Interviewer: The target is the serine-protein kinase RsbW from Blautia.

Target sequence: MKELLVKATKDGMKIVLNTLDALMDSNNCPMKEKMEFLIAFEELFVNIVHYAYGKDIGYVHVLYEIVSDEENIISLKVQLKDRGAAYNPLAKEDPDITLSAAERKLGGLGIFMAKKFLDDITYERSNDENCLAFQKQFKAA

Starting minibinder: MEDFFFLSLRIQSFFQEAADAEDGEEISFTANGVTFIFKRDKNKIIIYFKPEDDDEPEILLTQELDEEEEQ

Modelled complex:
Amino acid sequence: MKELLVKATKDGMKIVLNTLDALMDSNNCPMKEKMEFLIAFEELFVNIVHYAYGKDIGYVHVLYEIVSDEENIISLKVQLKDRGAAYNPLAKEDPDITLSAAERKLGGLGIFMAKKFLDDITYERSNDENCLAFQKQFKAA
Amino acid sequence: MEDFFFLSLRIQSFFQEAADAEDGEEISFTANGVTFIFKRDKNKIIIYFKPEDDDEPEILLTQELDEEEEQ
């Protein structure tokens, strides 16, 4: 896998988004699948920005690879690793319990989109590290 | 000002605006050469995806609203 180390910030996220966008383009990913992935990626990374390190500036270790199977299905596989506080975004739709019921359902839209747009997503906490692993499959256009 | 990396958040914001709109209302925004269209159809919001130089829009997501939470 290739790797990037970025700050858990908006600027760090932009660096990774630009890298993965270019990688998907170089593999001729159709626009819809690419957009679905980028929307999902943003939601997952933003959760790390907001919940992993509190007021401190921490880092995210990004591991990624592209693999093809025998049917020419291309898989972009990504892992987001951080050493922040344990937080599983998959367990809850919206961790902010102070919002109204309507606002909580709409806030849950982000993680709902991520789960719907990605072909697989898992969370693990191990060795004081969060690991969010996910993938998007597509056929070249 | 947040452009590219706030797409998810912007979609959620427009979804909320469409949820507060009248039945049949349609709103949209364009980012990175793609137009996202939010159409209210009774108790549902239909989100369409449309590249600028492309064909007809495609459905990206359909989400039902929770009517009981209006109170």

Designer: None of these binders has been made or tested, so all structures and binding outcomes are predictions.

Interviewer: The first round is S8A+E68F. How does it fare?

Designer: It ranks about level with the start, which remains the working design. In the binder's first helix, Ala8 loses serine's hydrogen bond to target Glu43 but keeps the backbone bond and packing with Glu42, so the hydroxyl appears dispensable. Binder loop position 68 has no lasting contact either way.

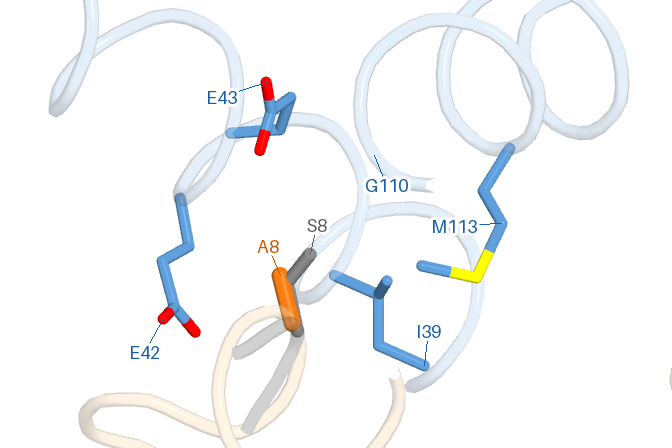
S8A near target Glu42 and Glu43, with the old side chain gray, the new one orange and target residues blue. Each close-up shows one of several predicted models, with close polar atoms joined by dashes; the description keeps to bonds found in a majority of the models.

Interviewer: What about Q12Y+E69D?

Designer: That ranks lower. Gln12 in the binder's helix hydrogen-bonds to target Glu43 and rests against Leu109; tyrosine keeps only the packing. Binder Ser8 also trades its Glu43 bond for one to Glu42, and loop position 69 loses a faint touch on target Ala101. Losing both Glu43 bonds is a plausible cause.

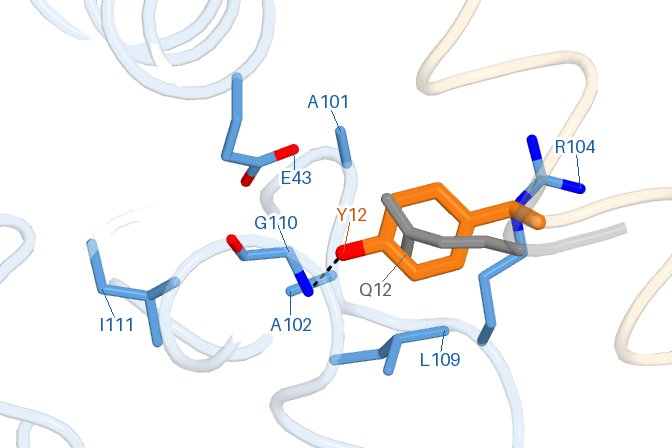
Q12Y beside target Glu43, Leu109 and Gly110.

Interviewer: And F6G+E69F?

Designer: The ranking hardly moves. Glycine in the binder's opening loop gives up the ring's contact with target Lys10 but retains the backbone hydrogen bond to Glu42, which needs no side chain. Binder Phe69 finds no stable partner.

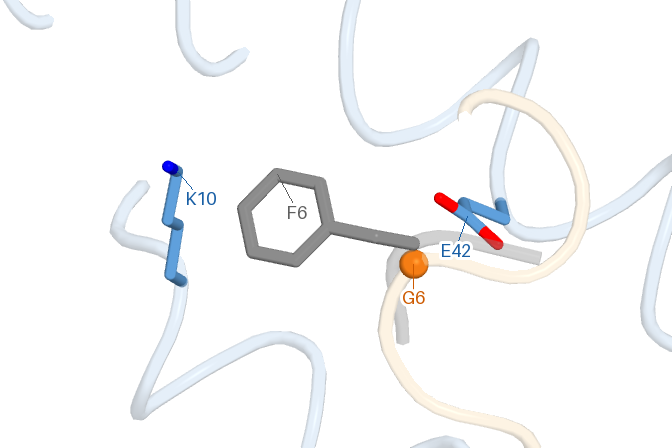
F6G with target Lys10 and Glu42.

Interviewer: What does Q16V+D66M do?

Designer: It is about as likely to bind, by the model. Both binder positions gain partners: helical Val16 meets target Leu106, and loop Met66 bonds backbone to backbone with Ile97 and Leu99. Meanwhile binder Phe49 and Leu61 lose target Met35 and Phe112, respectively, so gains and losses may cancel.

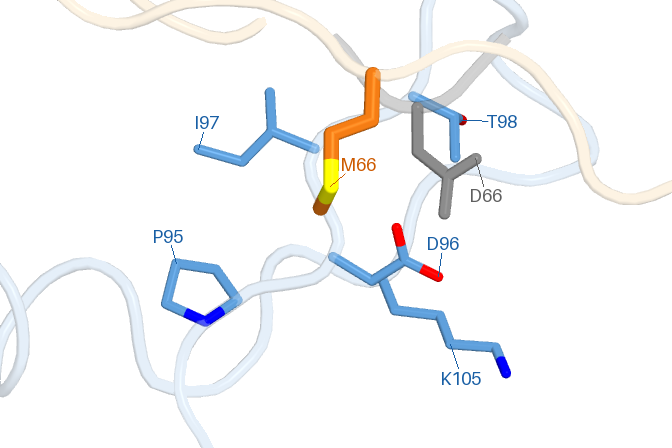
D66M near target Asp96, Ile97 and Thr98.

Interviewer: How does E2D+L7I compare?

Designer: It ranks much the same. In the binder's opening loop, Asp2 picks up target Lys14, while Ile7 keeps leucine's contacts with Ile39 and Glu42 and adds Met35. Binder Phe6 loses its backbone bond to Glu42.

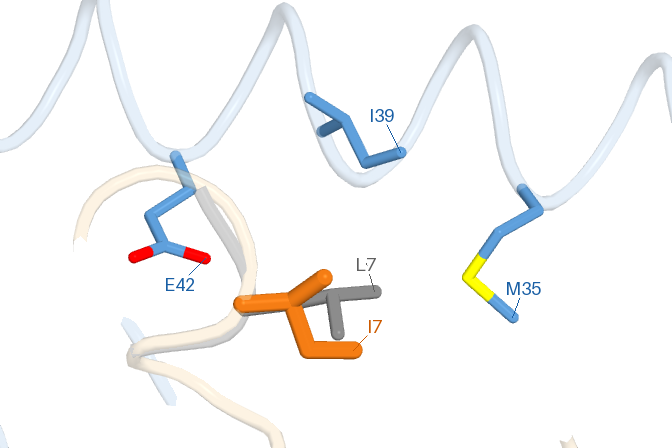
L7I with target Met35, Ile39 and Glu42.

Interviewer: What happens with F5Y+S8Q+F49D?

Designer: By the model, it is far less likely to bind. No reliable placement emerges, so only the old contacts offer clues. Binder Phe5 lies against target Met13, Ser8 against Glu42, and Phe49, on the third strand, against Met31, Lys32 and Met35. A charge beside those methionines or crowding at position 8 could be responsible.

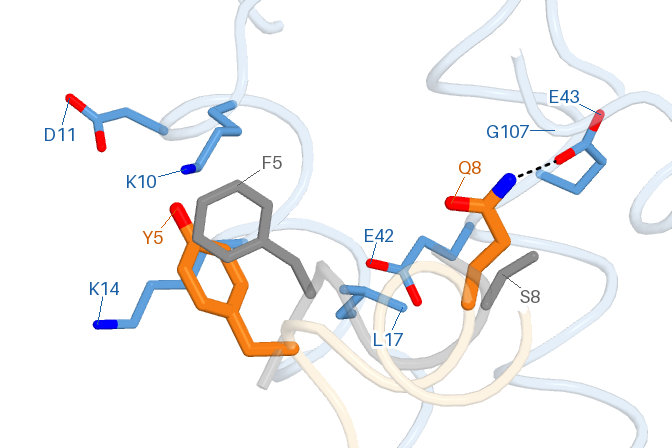
S8Q and F5Y with target Lys10, Lys14, Glu42 and Glu43.

Interviewer: Where does F6G+D66S land?

Designer: About level with the working design, though the pose shifts. Binder Gly6 again loses target Lys10 and keeps its Glu42 bond, while Ser66 gains a backbone bond to target Ile97. The ring at position 6 again looks expendable.

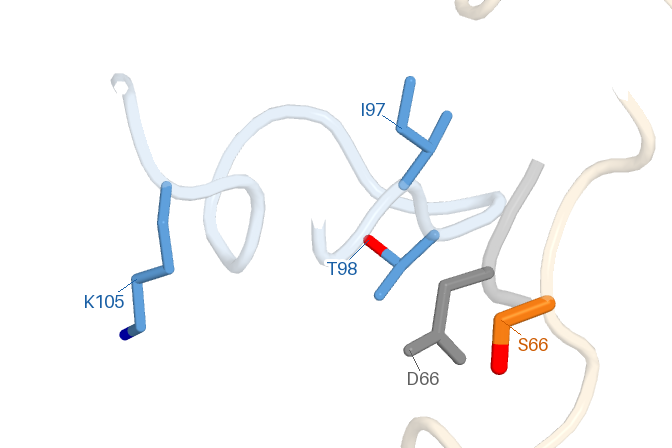
D66S near target Ile97, Thr98 and Lys105.

Interviewer: And F15Y+F49D?

Designer: This pair ranks far lower, and its pose is too uncertain to read. It adds a hydroxyl to the binder's helical Phe15, which contacts target Leu109, and again puts aspartate where a ring covers the target's methionines. Two large drops sharing F49D make it the suspect, though neither isolates it.

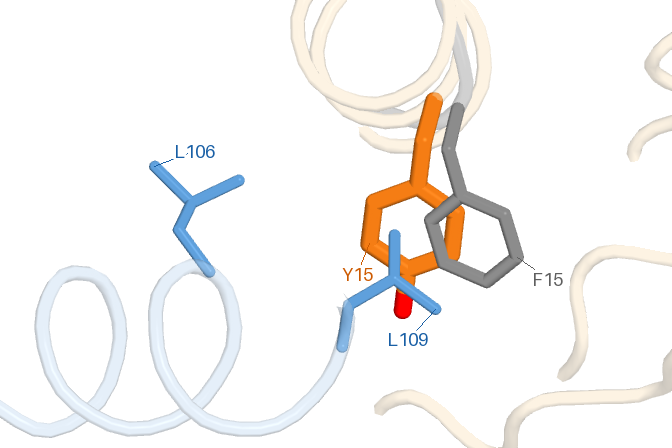
F15Y beside target Leu106 and Leu109.

Interviewer: What comes of L7I+D66L?

Designer: No real change in rank. Binder Ile7 preserves the contacts with target Ile39 and Glu42, as suits a similarly sized hydrophobic residue. Binder Leu66 gains packing against target Thr98, without evident benefit.

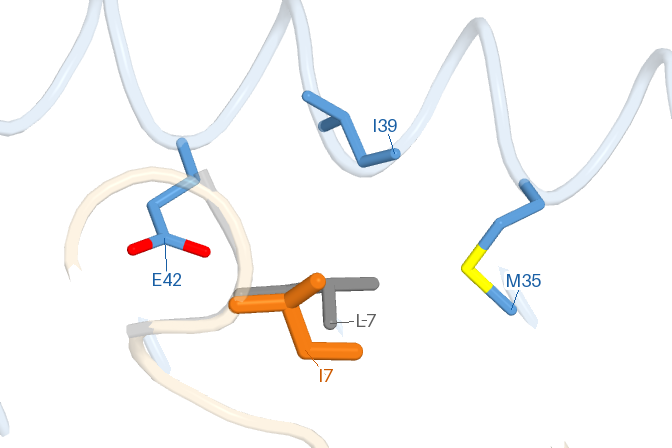
L7I among target Met35, Ile39 and Glu42.

Interviewer: How about E58D+L60K?

Designer: Binding becomes far less likely, by the model, and no dependable pose remains. On the binder's fourth strand, Glu58 normally forms a salt bridge with target Lys32, and Leu60 sits against Glu36 and Phe117. Aspartate shortens the acid's reach, while lysine brings charge toward an aromatic ring; either might hurt.

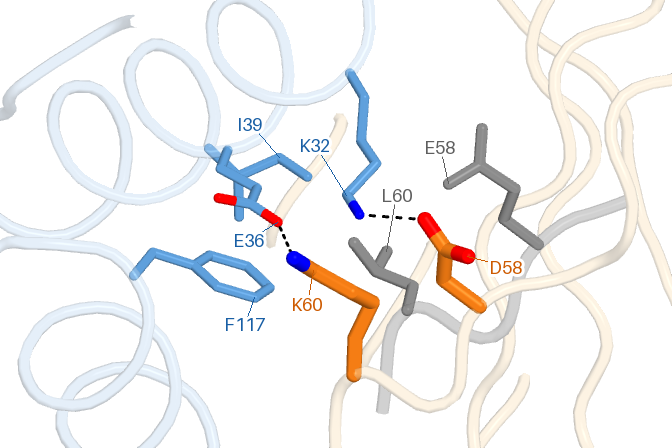
L60K and E58D with target Lys32, Glu36 and Phe117.

Interviewer: What is the result for F4I+F5L+F49S?

Designer: It ranks lower. Binder Ile4 keeps target Leu17 and Leu38 and adds Asp21, while Leu5 exchanges Met13 for Lys14. Binder Ser49 holds none of phenylalanine's contacts, which fits a need for nonpolar bulk there, although the loop mutations may contribute.

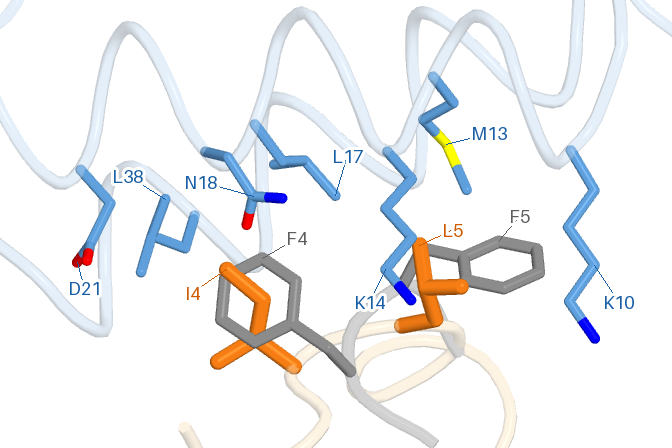
F4I and F5L near target Met13, Lys14, Leu17 and Leu38.

Interviewer: And Q12R+K44D+E58Q?

Designer: The model makes it less likely to bind. Binder Arg12 forms a salt bridge with target Glu43 but loses Leu109, and Gln58 only grazes target Lys32, its charge pairing gone. Binder position 44 has no settled contact before or after. The new salt bridge apparently cannot cover the losses.

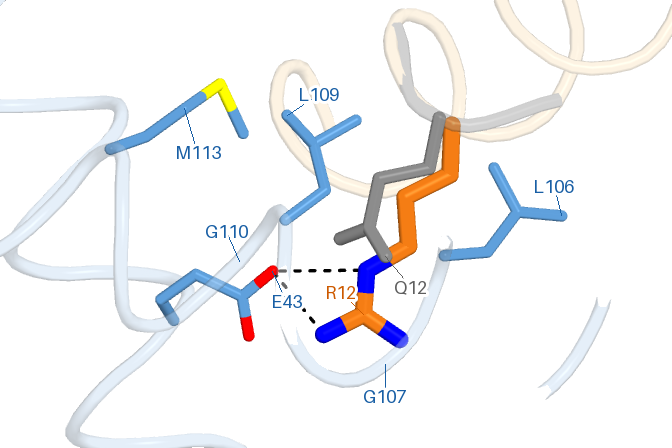
Q12R with target Glu43, Leu109 and Met113.

Interviewer: How does F6P+L7Y+F49V do?

Designer: It ranks higher and becomes the working design. Binder Tyr7 keeps leucine's contacts with target Ile39 and Glu42 and also reaches Leu17, Met35 and Leu38, the last of which binder Phe4 relinquishes. The larger ring plausibly fills this hydrophobic patch better. Binder Pro6, lacking a backbone NH, loses the Glu42 bond along with the Lys10 packing. Val49 stays nonpolar and keeps target Met31 and Lys32, though not Met35. The three mutations share the credit.

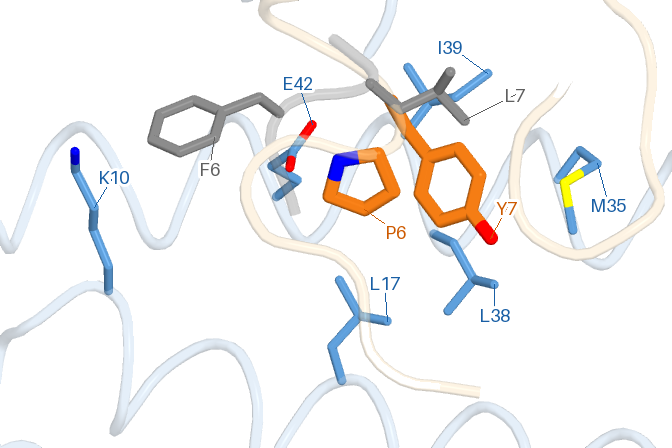
L7Y and F6P with target Leu17, Met35, Leu38, Ile39 and Glu42.

Interviewer: What about P6K+Y7N?

Designer: It ranks far below the new working design, with no trustworthy pose. Small, polar asparagine seems poorly suited to the hydrophobic patch under binder Tyr7. Lysine also removes proline's rigidity and might repel target Lys10.

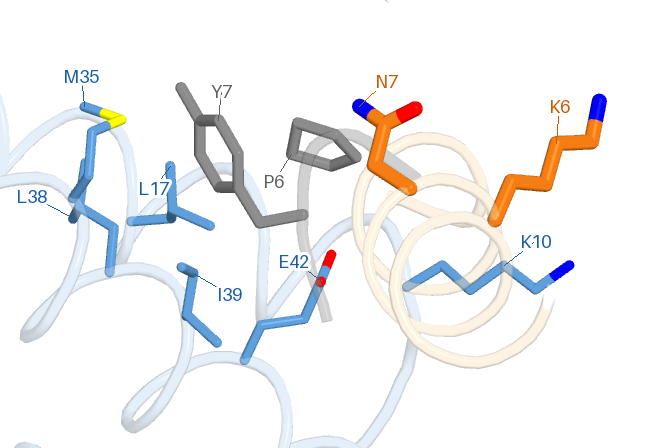
Y7N and P6K laid onto the earlier design's pose, near target Lys10, Leu17, Met35 and Ile39.

Interviewer: Where does F5Y+F15E+K50D rank?

Designer: Lower. Binder Tyr5 adds target Met13 and Val46 to its Lys10 contact, and position 50 still just brushes Met31. But binder Phe15 spans target Leu99, Arg104 and Leu109, whereas glutamate keeps only Leu109. Replacing a ring with a charge between leucines is the likeliest cost.

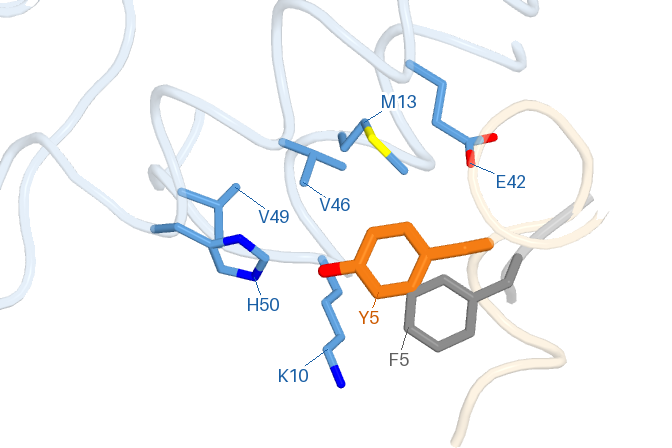
F5Y beside target Lys10, Met13 and Val46.

Interviewer: And P51R+E69F?

Designer: This is more likely to bind, by the model, and both mutations join the working design. On the binder's third strand, Arg51 contacts target Met31, as proline does. Binder Phe69 loses a light touch on target Ala101, and binder Phe36 gains Ile39. These small differences don't clearly explain the improvement.

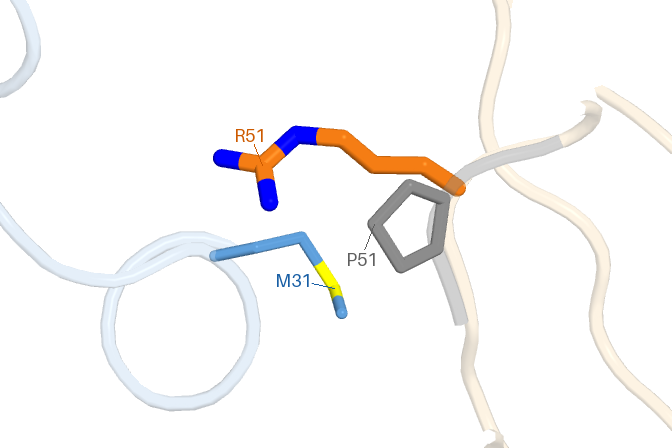
P51R beside target Met31.

Interviewer: What does P6K+S8Y give?

Designer: A far lower rank, with no convincing placement. Binder Pro6 only skims target Met13 and Glu42, but Ser8 nestles against Glu42 and Glu43, where tyrosine probably cannot fit. P6K appears in an earlier large drop too, so the blame remains shared.

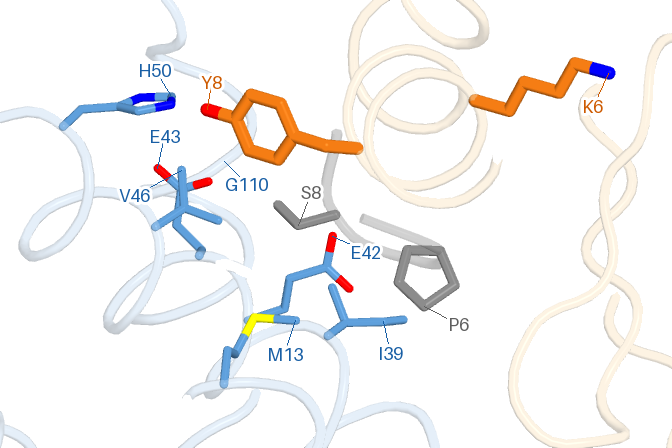
S8Y and P6K laid onto the earlier design's pose, near target Met13, Glu42 and Glu43.

Interviewer: How does Y7L+R51H+I59V turn out?

Designer: It ranks far lower. Binder Leu7 keeps target Ile39 and Glu42 but loses Leu17, Met35 and Leu38, and nearby binder Phe5 loses packing too. His51 still meets target Met31, while position 59 on the fourth strand loses its backbone bond to Lys32. This supports the value of Tyr7 without isolating it.

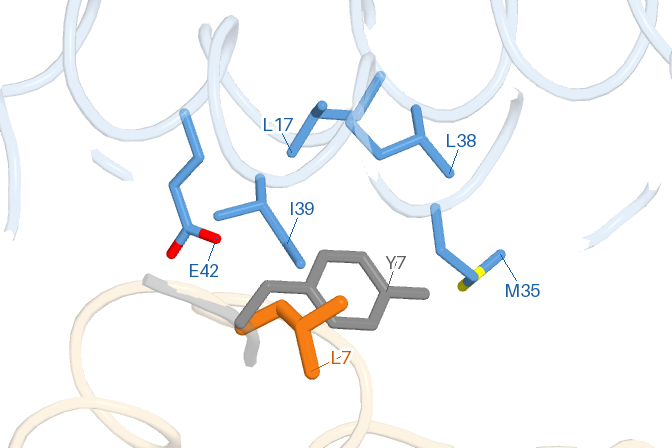
Y7L with target Leu17, Met35, Leu38 and Ile39.

Interviewer: And L61E+E67F+E70W?

Designer: By the model, that is far less likely to bind. Leu61 on the binder's fourth strand lies against target Phe112, Met113 and Lys116; glutamate keeps only Lys116, now with a salt bridge. In the binder's tail, Trp70 forfeits a salt bridge to target Arg104, and position 67 stays unengaged. The pose shifts, and binder Phe5 loses contacts. Charge on that largely hydrophobic surface may be the main problem.

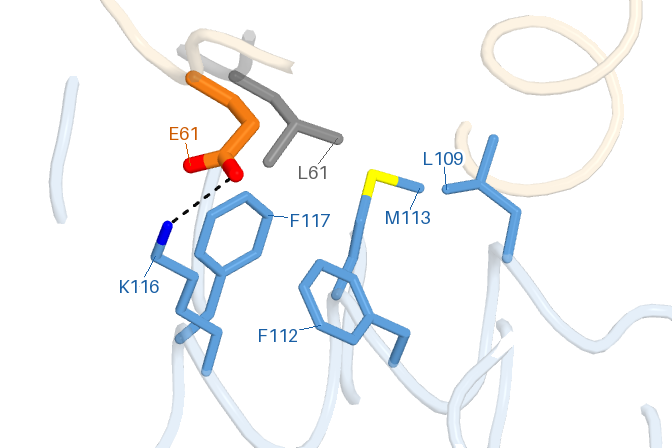
L61E near target Phe112, Met113 and Lys116.

Interviewer: Which design comes out best overall?

Designer: The working design carrying F6P+L7Y+F49V+P51R+E69F. It ranks far higher than the start, and its interface is predicted with confidence.

Final sequence: MEDFFPYSLRIQSFFQEAADAEDGEEISFTANGVTFIFKRDKNKIIIYVKREDDDEPEILLTQELDEEFEQ

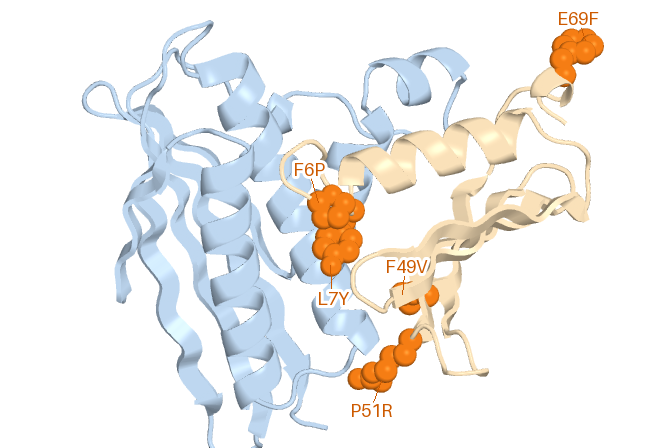
The whole final complex, with the target pale blue, the binder pale orange and side chains that differ from the start as orange spheres.

Interviewer: So what does this target want from a binder?

Designer: The predictions favor broad hydrophobic coverage around hydrogen bonds to target Glu42 and Glu43, though the mutations come in groups, so each preference is an inference. On the binder, that means tyrosine at 7 for target Leu17, Met35, Leu38 and Ile39; a small residue, serine or alanine, at 8; and glutamine at 12 to reach both Glu43 and Leu109.

They also favor nonpolar binder side chains further along: phenylalanine at 15 for target Leu99 and Leu109, valine or phenylalanine at 49 for Met31, and leucines at 60 and 61 for Phe112, Met113 and Phe117. Binder glutamates at 58 and 70, facing target Lys32 and Arg104, look worth keeping.

They disfavor bulk at binder position 8, lysine at 6, and charged or small polar residues at the hydrophobic positions, even where a new salt bridge forms. Extra contacts from binder position 66 bring no clear predicted gain.